A nanobody against a tail assembly chaperone

Target, the tail assembly chaperone: MADKPNVQLNLANLRKEVKKAEVLKMAVSGSKVITFPDIHAMESTKAEEIFAKLNQNSTNWTFIAKWLSAEDVQLLKAEKLSVIELEIVIKRALGYYEGVYGNAGEDTASAS

Starting nanobody: QVQLQESGGGLVQPGGSLRLSCAASGFNFLYFTMSWVRQAPGEGREWVSYIRPQDDRTYYADSVKGRFTIARDNVKNTLYLLMDSLKSDDTAVYYCARPRDVFRGVSHNEDRYVWGQGTQVTVSS

Structure prediction before any mutation:
């Protein structure tokens, strides 16, 4: 057998330590459901592309098209959301995952 | 390119007031938690306040509660810090900060933020 390297980490064990959010789902018309994928649970190179859209000041629909499945993008478009409605949806979806993975309050003093 | 540019600092007497501004560009300001962080001479950085985009909830360090007010203007892409009843202990460089990850709002790890250049506030008689 080939010599095995001396290792200090086991990827399979590290993967067991990962905490994952419950995936956000939003009900829309016709008893259909849109899924907002957890970007932190994606393969990291894809996640970096999605995060980059917000860092590039992309339009809302350009960002949504990278984030959601093509089917769910079409379902969301069919709702014909106003600009304000779409901004609320995006803010709530981002805020959901910020609440799960974020350390809001950890680095700033107030107990809340 | 992401840019944060602070302004409005200066020299002020104790009990005075200042309004700091942070002009944001190059990213979707609307969707980010934004923070004010200060650093006094010879000290580490202190998170003073932050404001969440989804519900505009604000947080304040105990040292500034009741005296400072954070606000955001999503039309002008500008973050504000209104500072009242200033004390000598408020002397510091004040930084505007955005998390690098839109899903992570606040952390003690400075490497997880995009930083402005800072604006000096000096409270002295």
């Amino acid at each position: 057998m080939a010599d095995k390297p001396n290792v200090q980490l086991n990827l399979a064990n590290l993967r067991k330590e990962v905490k994952k959010a419950e995936v956000l789902k939003m009900a829309v018309s016709g008893s259909k459901v849109i899924t907002f994928p957890d970007i932190h649970a994606m393969e990291s190179t894809k996640a970096e592309e999605i995060f980059a859209k917000l860092n590039q000041n992309s339009t809302n629909w350009t960002f949504i098209a990278k984030w959601l499945s093509a089917e769910d993008v079409q379902l969301l478009k069919a709702e014909k959301l106003s600009v304000i409605e779409l901004e609320i949806v995006i803010k709530r979806a981002l805020g959901y995952y910020e609440g799960v993975y974020g350390n809001a309050g950890e680095d700033t003093a107030s107990a809340s | 390119q992401v840019q944060l540019q602070e302004s409005g600092g200066g020299l002020v007497q104790p009990g005075g007031s200042l309004r700091l501004s942070c002009a944001a560009s190059g990213f979707n300001f609307l969707y980010f938690t934004m923070s004010w962080v200060r650093q006094a001479p010879g000290e580490g950085r202190e998170w003073v306040s932050y404001i969440r985009p989804q519900d505009d909830r604000t947080y304040y360090a105990d040292s500034v509660k009741g005296r400072f007010t954070i606000a955001r203007d999503n039309v002008k892409n500008t973050l504000y810090l209104l500072m009242d009843s200033l004390k000598s202990d408020d002397t510091a460089v004040y930084y505007c900060a955005r998390p690098r990850d839109v899903f992570r709002g606040v952390s003690h790890n400075e490497d997880r933020y995009v930083w402005g250049q800072g604006t000096q506030v000096t409270v002295s008689s």

The site is mostly helical. Target I39, F51, L54, F63, I90, L94 and Y97 offer hydrophobic surface, alongside a polar stretch from N55 to N60 and the charges of E87, K91 and E98. The binder meets it chiefly through CDR1 and CDR3. Numbering is sequential along each chain, with no antibody scheme. All structures and effects on binding here are inferred by computation, not measured.

Round 1. L30->I in CDR1 improves predicted binding and is carried forward. Leucine lies against target E87 and K91, whereas isoleucine keeps only E87, and binder N28 gains a hydrogen bond to target N57. The beta-branched side chain may help by settling the loop.

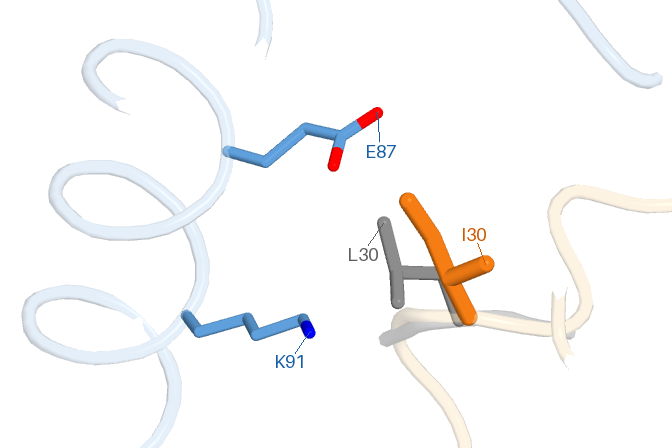
L30->I beside target E87 and K91, with the old side chain gray, the new one orange and target residues blue. Dashes in these pictures mark polar contacts in a single prediction; the description keeps to bonds found in a majority of the models.

Round 2. Q54->R + T58->Q, both in CDR2, ranks lower than the best design so far and is dropped. Arginine stays against target G95 but loses glutamine's hydrogen bond to E98, and no salt bridge replaces it. The bond from binder N28 to target N57 also goes. Binder position 58 makes no lasting contact either way, so the arginine is the likelier cause.

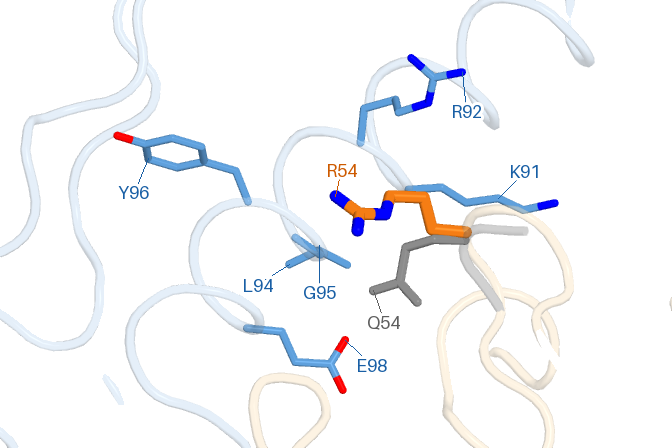
Q54->R near target K91, G95 and E98.

Round 3. N28->G + Q54->N is strongly disfavored by the calculation. Binder N28 pairs its backbone with target L54 and hydrogen-bonds to N57 and the S58 backbone. The variant cannot be placed reliably, so its contacts are unknown. Glycine may loosen CDR1, and the shorter asparagine may fall short of target E98.

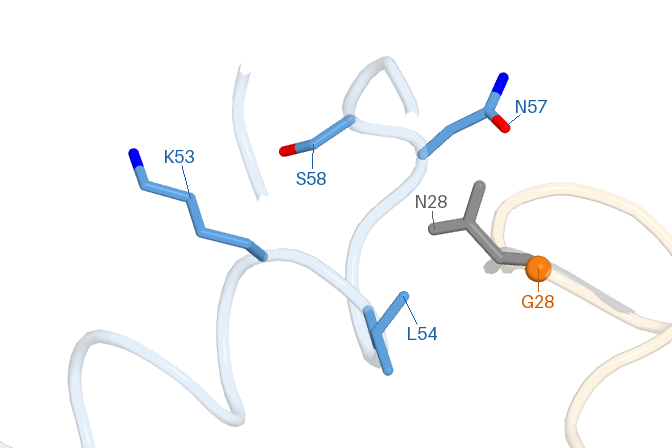
N28->G beside target L54, N57 and S58.

Round 4. With N28->G + V106->K, predicted binding is sharply reduced, again without a trustworthy pose. Binder V106 in CDR3 only grazes target E106 and T108, so it has little to lose. Suspicion falls on the glycine shared with round 3, although it is never tested alone.

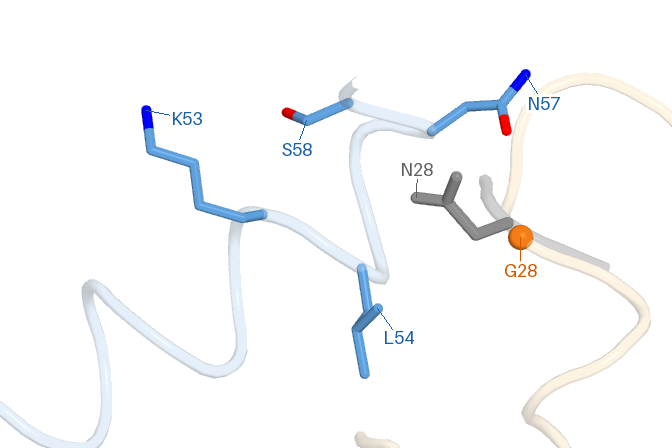
N28->G with target K53, L54, N57 and S58.

Round 5. F103->N + R104->E in CDR3 is predicted to be tolerated, but brings no gain and is not kept. The phenyl ring touches target I39, H40, F51, W67, L94 and Y97; asparagine retains H40, F51 and L94. Binder position 104 stays peripheral. Target N55 loses its bond to binder R98 but picks up binder F32 and D101, which may offset the lost packing.

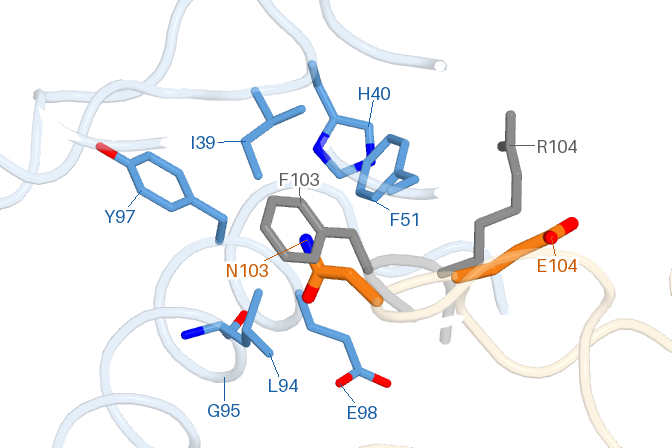
F103->N + R104->E near target H40, F51, L94 and E98.

Round 6. The calculation disfavors I30->K + F103->Y. Lysine forms a salt bridge with target E87, and tyrosine bonds to the target I39 backbone and reaches Y101. However, the ring leaves target F51 and W67, and binder N28 loses its bond to target N57. The new polar interactions may not repay those losses and the cost of shedding water.

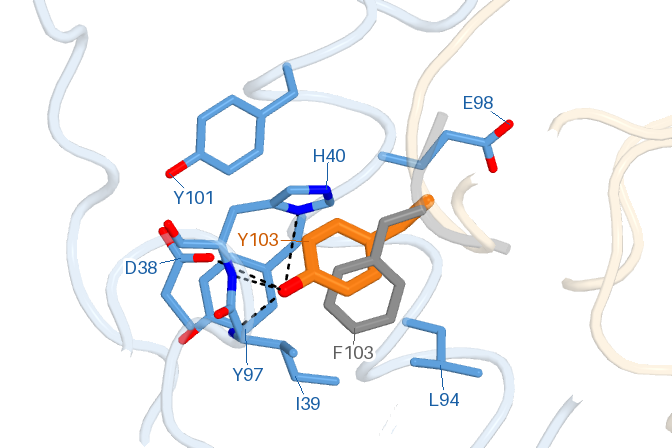
F103->Y among target I39, H40, Y97 and Y101.

Round 7. N28->M + V106->R ranks far higher and becomes the best design so far. Methionine gives up asparagine's bonds to target N57 and S58, but preserves the backbone pairing with L54, adds one with Q56 and reaches F63. Arginine only skims target E98, G99 and G102. A flexible nonpolar side chain against target L54 and F63 is the more plausible source of the gain, though the two mutations are not separated.

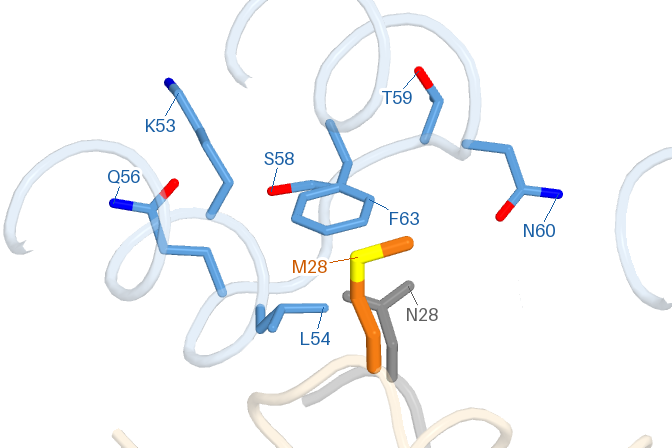
N28->M among target L54, Q56, S58 and F63.

Round 8. H108->R leaves predicted binding essentially unchanged, and histidine stays. This CDR3 position lies at the rim, where histidine brushes target E106 and T108 and arginine only T108, so the added charge finds no steady partner.

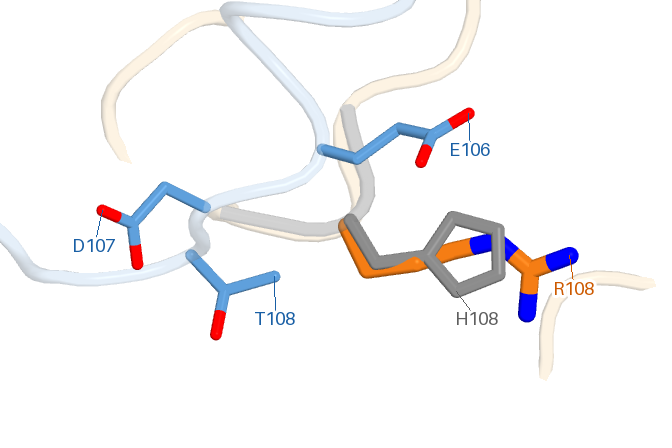
H108->R near target E106, D107 and T108.

Round 9. F27->H + Y31->N in CDR1 is predicted to be severely damaging. Binder F27 rests on target N55, while binder Y31 hydrogen-bonds to target N60 and lies across I90, K91 and L94. No dependable pose emerges for the variant. Smaller, more polar side chains probably cannot replace that aromatic surface.

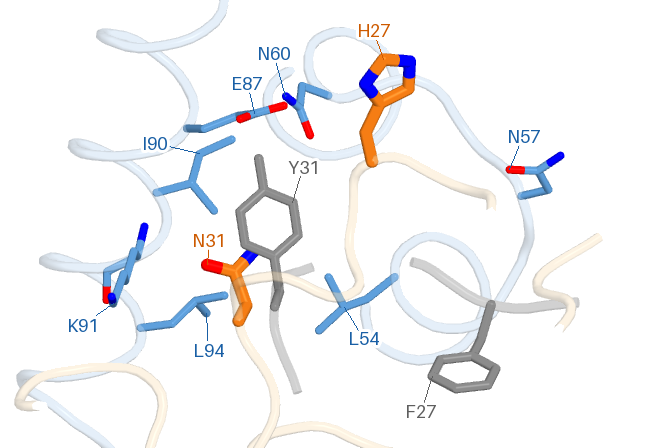
F27->H + Y31->N near target N57, N60, I90 and L94.

Round 10. P53->A + G105->S is favored by the calculation, and both mutations are kept. In CDR2, alanine is as marginal to target K91 as proline. In CDR3, serine turns a glancing approach to target E98 into close contact and a hydrogen bond, while binder R104 and R106 settle against target H40 and G102, respectively. A small hydroxyl suits a carboxylate and may explain the gain, though the alanine could contribute.

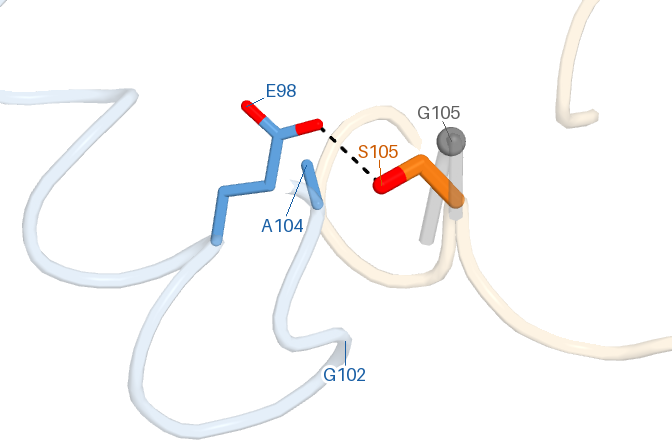
G105->S beside target E98, G102 and A104.

Round 11. R57->S + D101->S reduces predicted binding. Binder position 57 in CDR2 has no stable partner before or after, but serine at 101 in CDR3 loses aspartate's hydrogen bond to target H40. Binder M28 and F103 also let go of target F63 and I39, respectively. A new salt bridge from binder R52 to target E98 apparently fails to compensate.

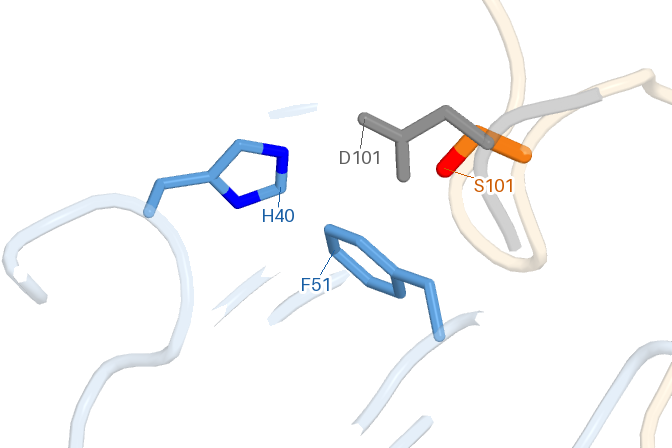
D101->S near target H40 and F51.

Round 12. Y31->I + F103->K ranks far below the best design so far. Isoleucine loses tyrosine's bond to target N60 and its contact with I90. Of the broad target patch under the phenyl ring, lysine retains only F51. The binder shifts, breaking the backbone pairing of its M28 with target L54, which suggests that the rings help hold it in register.

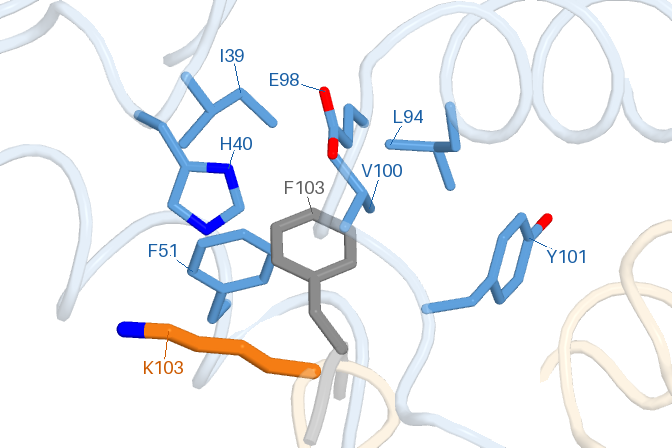
F103->K among target I39, H40, F51 and L94.

Round 13. The calculation strongly disfavors Q54->W + V102->R. Locally both look attractive: tryptophan extends from target G95 to K91 and N103, and arginine keeps valine's contact with target L54 while adding others, including a salt bridge to E98. But the pose moves, and binder T33 and D101 lose their bonds to target E98 and H40. The extra bulk probably fits only by displacing the interface.

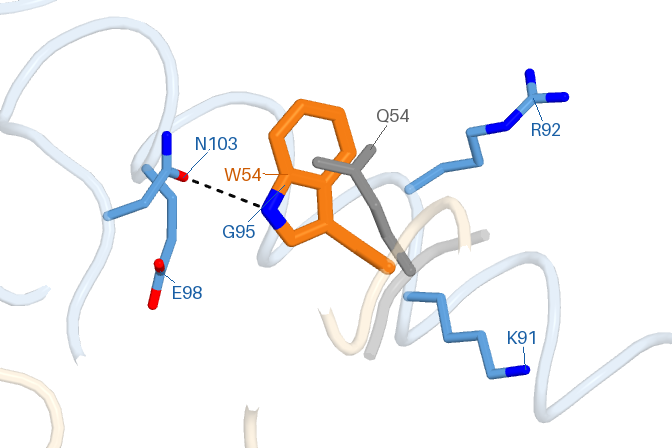
Q54->W near target K91, G95 and N103.

Round 14. Predicted binding is greatly reduced by G26->H + F103->K. Binder position 26 remains at the fringe of target N55 to N57. Lysine holds only target H40, and the bonds from binder F27 to target N57 and binder T33 to target E98 disappear. As in round 12, a charge on this largely hydrophobic patch is the likely problem.

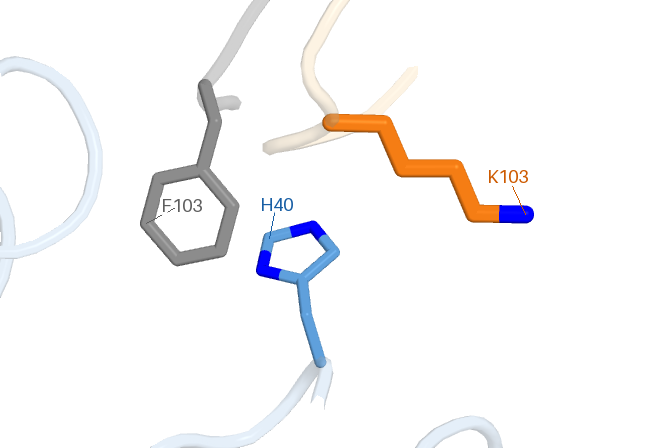
F103->K beside target H40, with the old binder laid onto the new pose.

Round 15. M28->E + F103->N is predicted to be highly damaging. Glutamate keeps the backbone pairing with target L54 but loses F63. Asparagine bonds to target H40 and the L94 backbone while giving up I39 and F51. Since F103->N is tolerated in round 5, losing methionine may matter more, though the backgrounds differ.

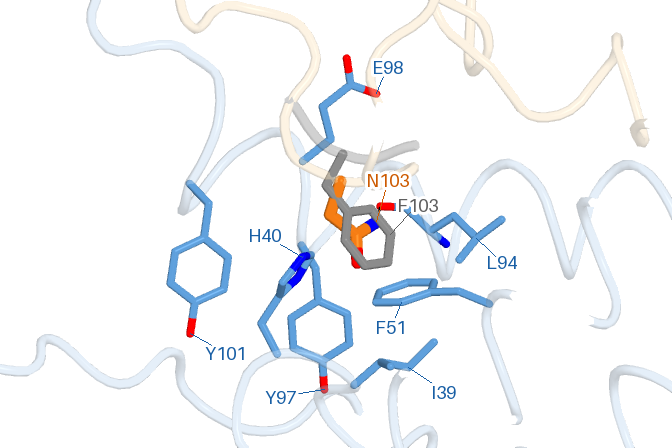
F103->N among target H40, F51, L94 and Y97.

Round 16. R106->G ranks about level with the best design so far, so arginine stays. Glycine gives up the contact with target G102 and the salt bridge to D107, and binder F27 loses its backbone bond to target N57. That salt bridge seems to be worth little, as is common at an exposed edge.

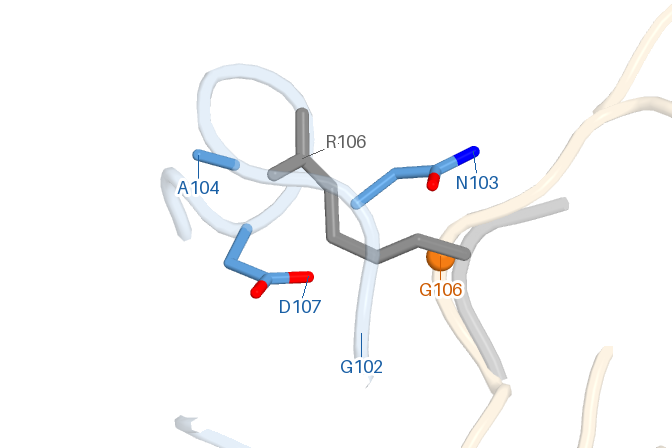
R106->G near target G102, N103 and D107.

The best design overall comes from round 10 and carries N28->M + L30->I + P53->A + G105->S + V106->R. It ranks far higher than the start, with a confidently predicted interface.

Final nanobody: QVQLQESGGGLVQPGGSLRLSCAASGFMFIYFTMSWVRQAPGEGREWVSYIRAQDDRTYYADSVKGRFTIARDNVKNTLYLLMDSLKSDDTAVYYCARPRDVFRSRSHNEDRYVWGQGTQVTVSS

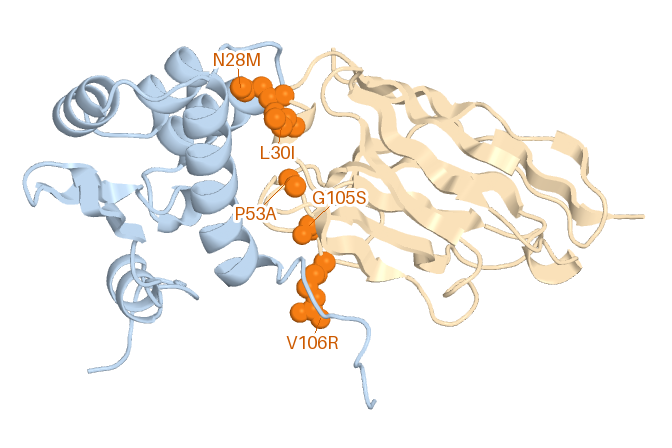
The final complex, with the target pale blue, the binder pale orange and side chains that differ from the start as orange spheres.

The predictions favor a binder anchored through CDR1, with methionine at 28 reaching target L54 and F63, isoleucine at 30, and tyrosine at 31 spanning target N60 and the helix bearing I90 and L94. In CDR3 they favor aspartate at 101 for target H40, serine at 105 for target E98, and phenylalanine at 103 over target I39, F51, L94 and Y97, although asparagine there is tolerated in one setting. Binder positions 106 and 108 appear permissive. Most of these preferences are inferred from paired mutations. The calculations argue against glycine or glutamate at binder position 28, loss of the ring at 31, lysine at 103, and bulky replacements at 54 and 102. An added salt bridge is not expected to make up for disturbed packing and hydrogen bonds.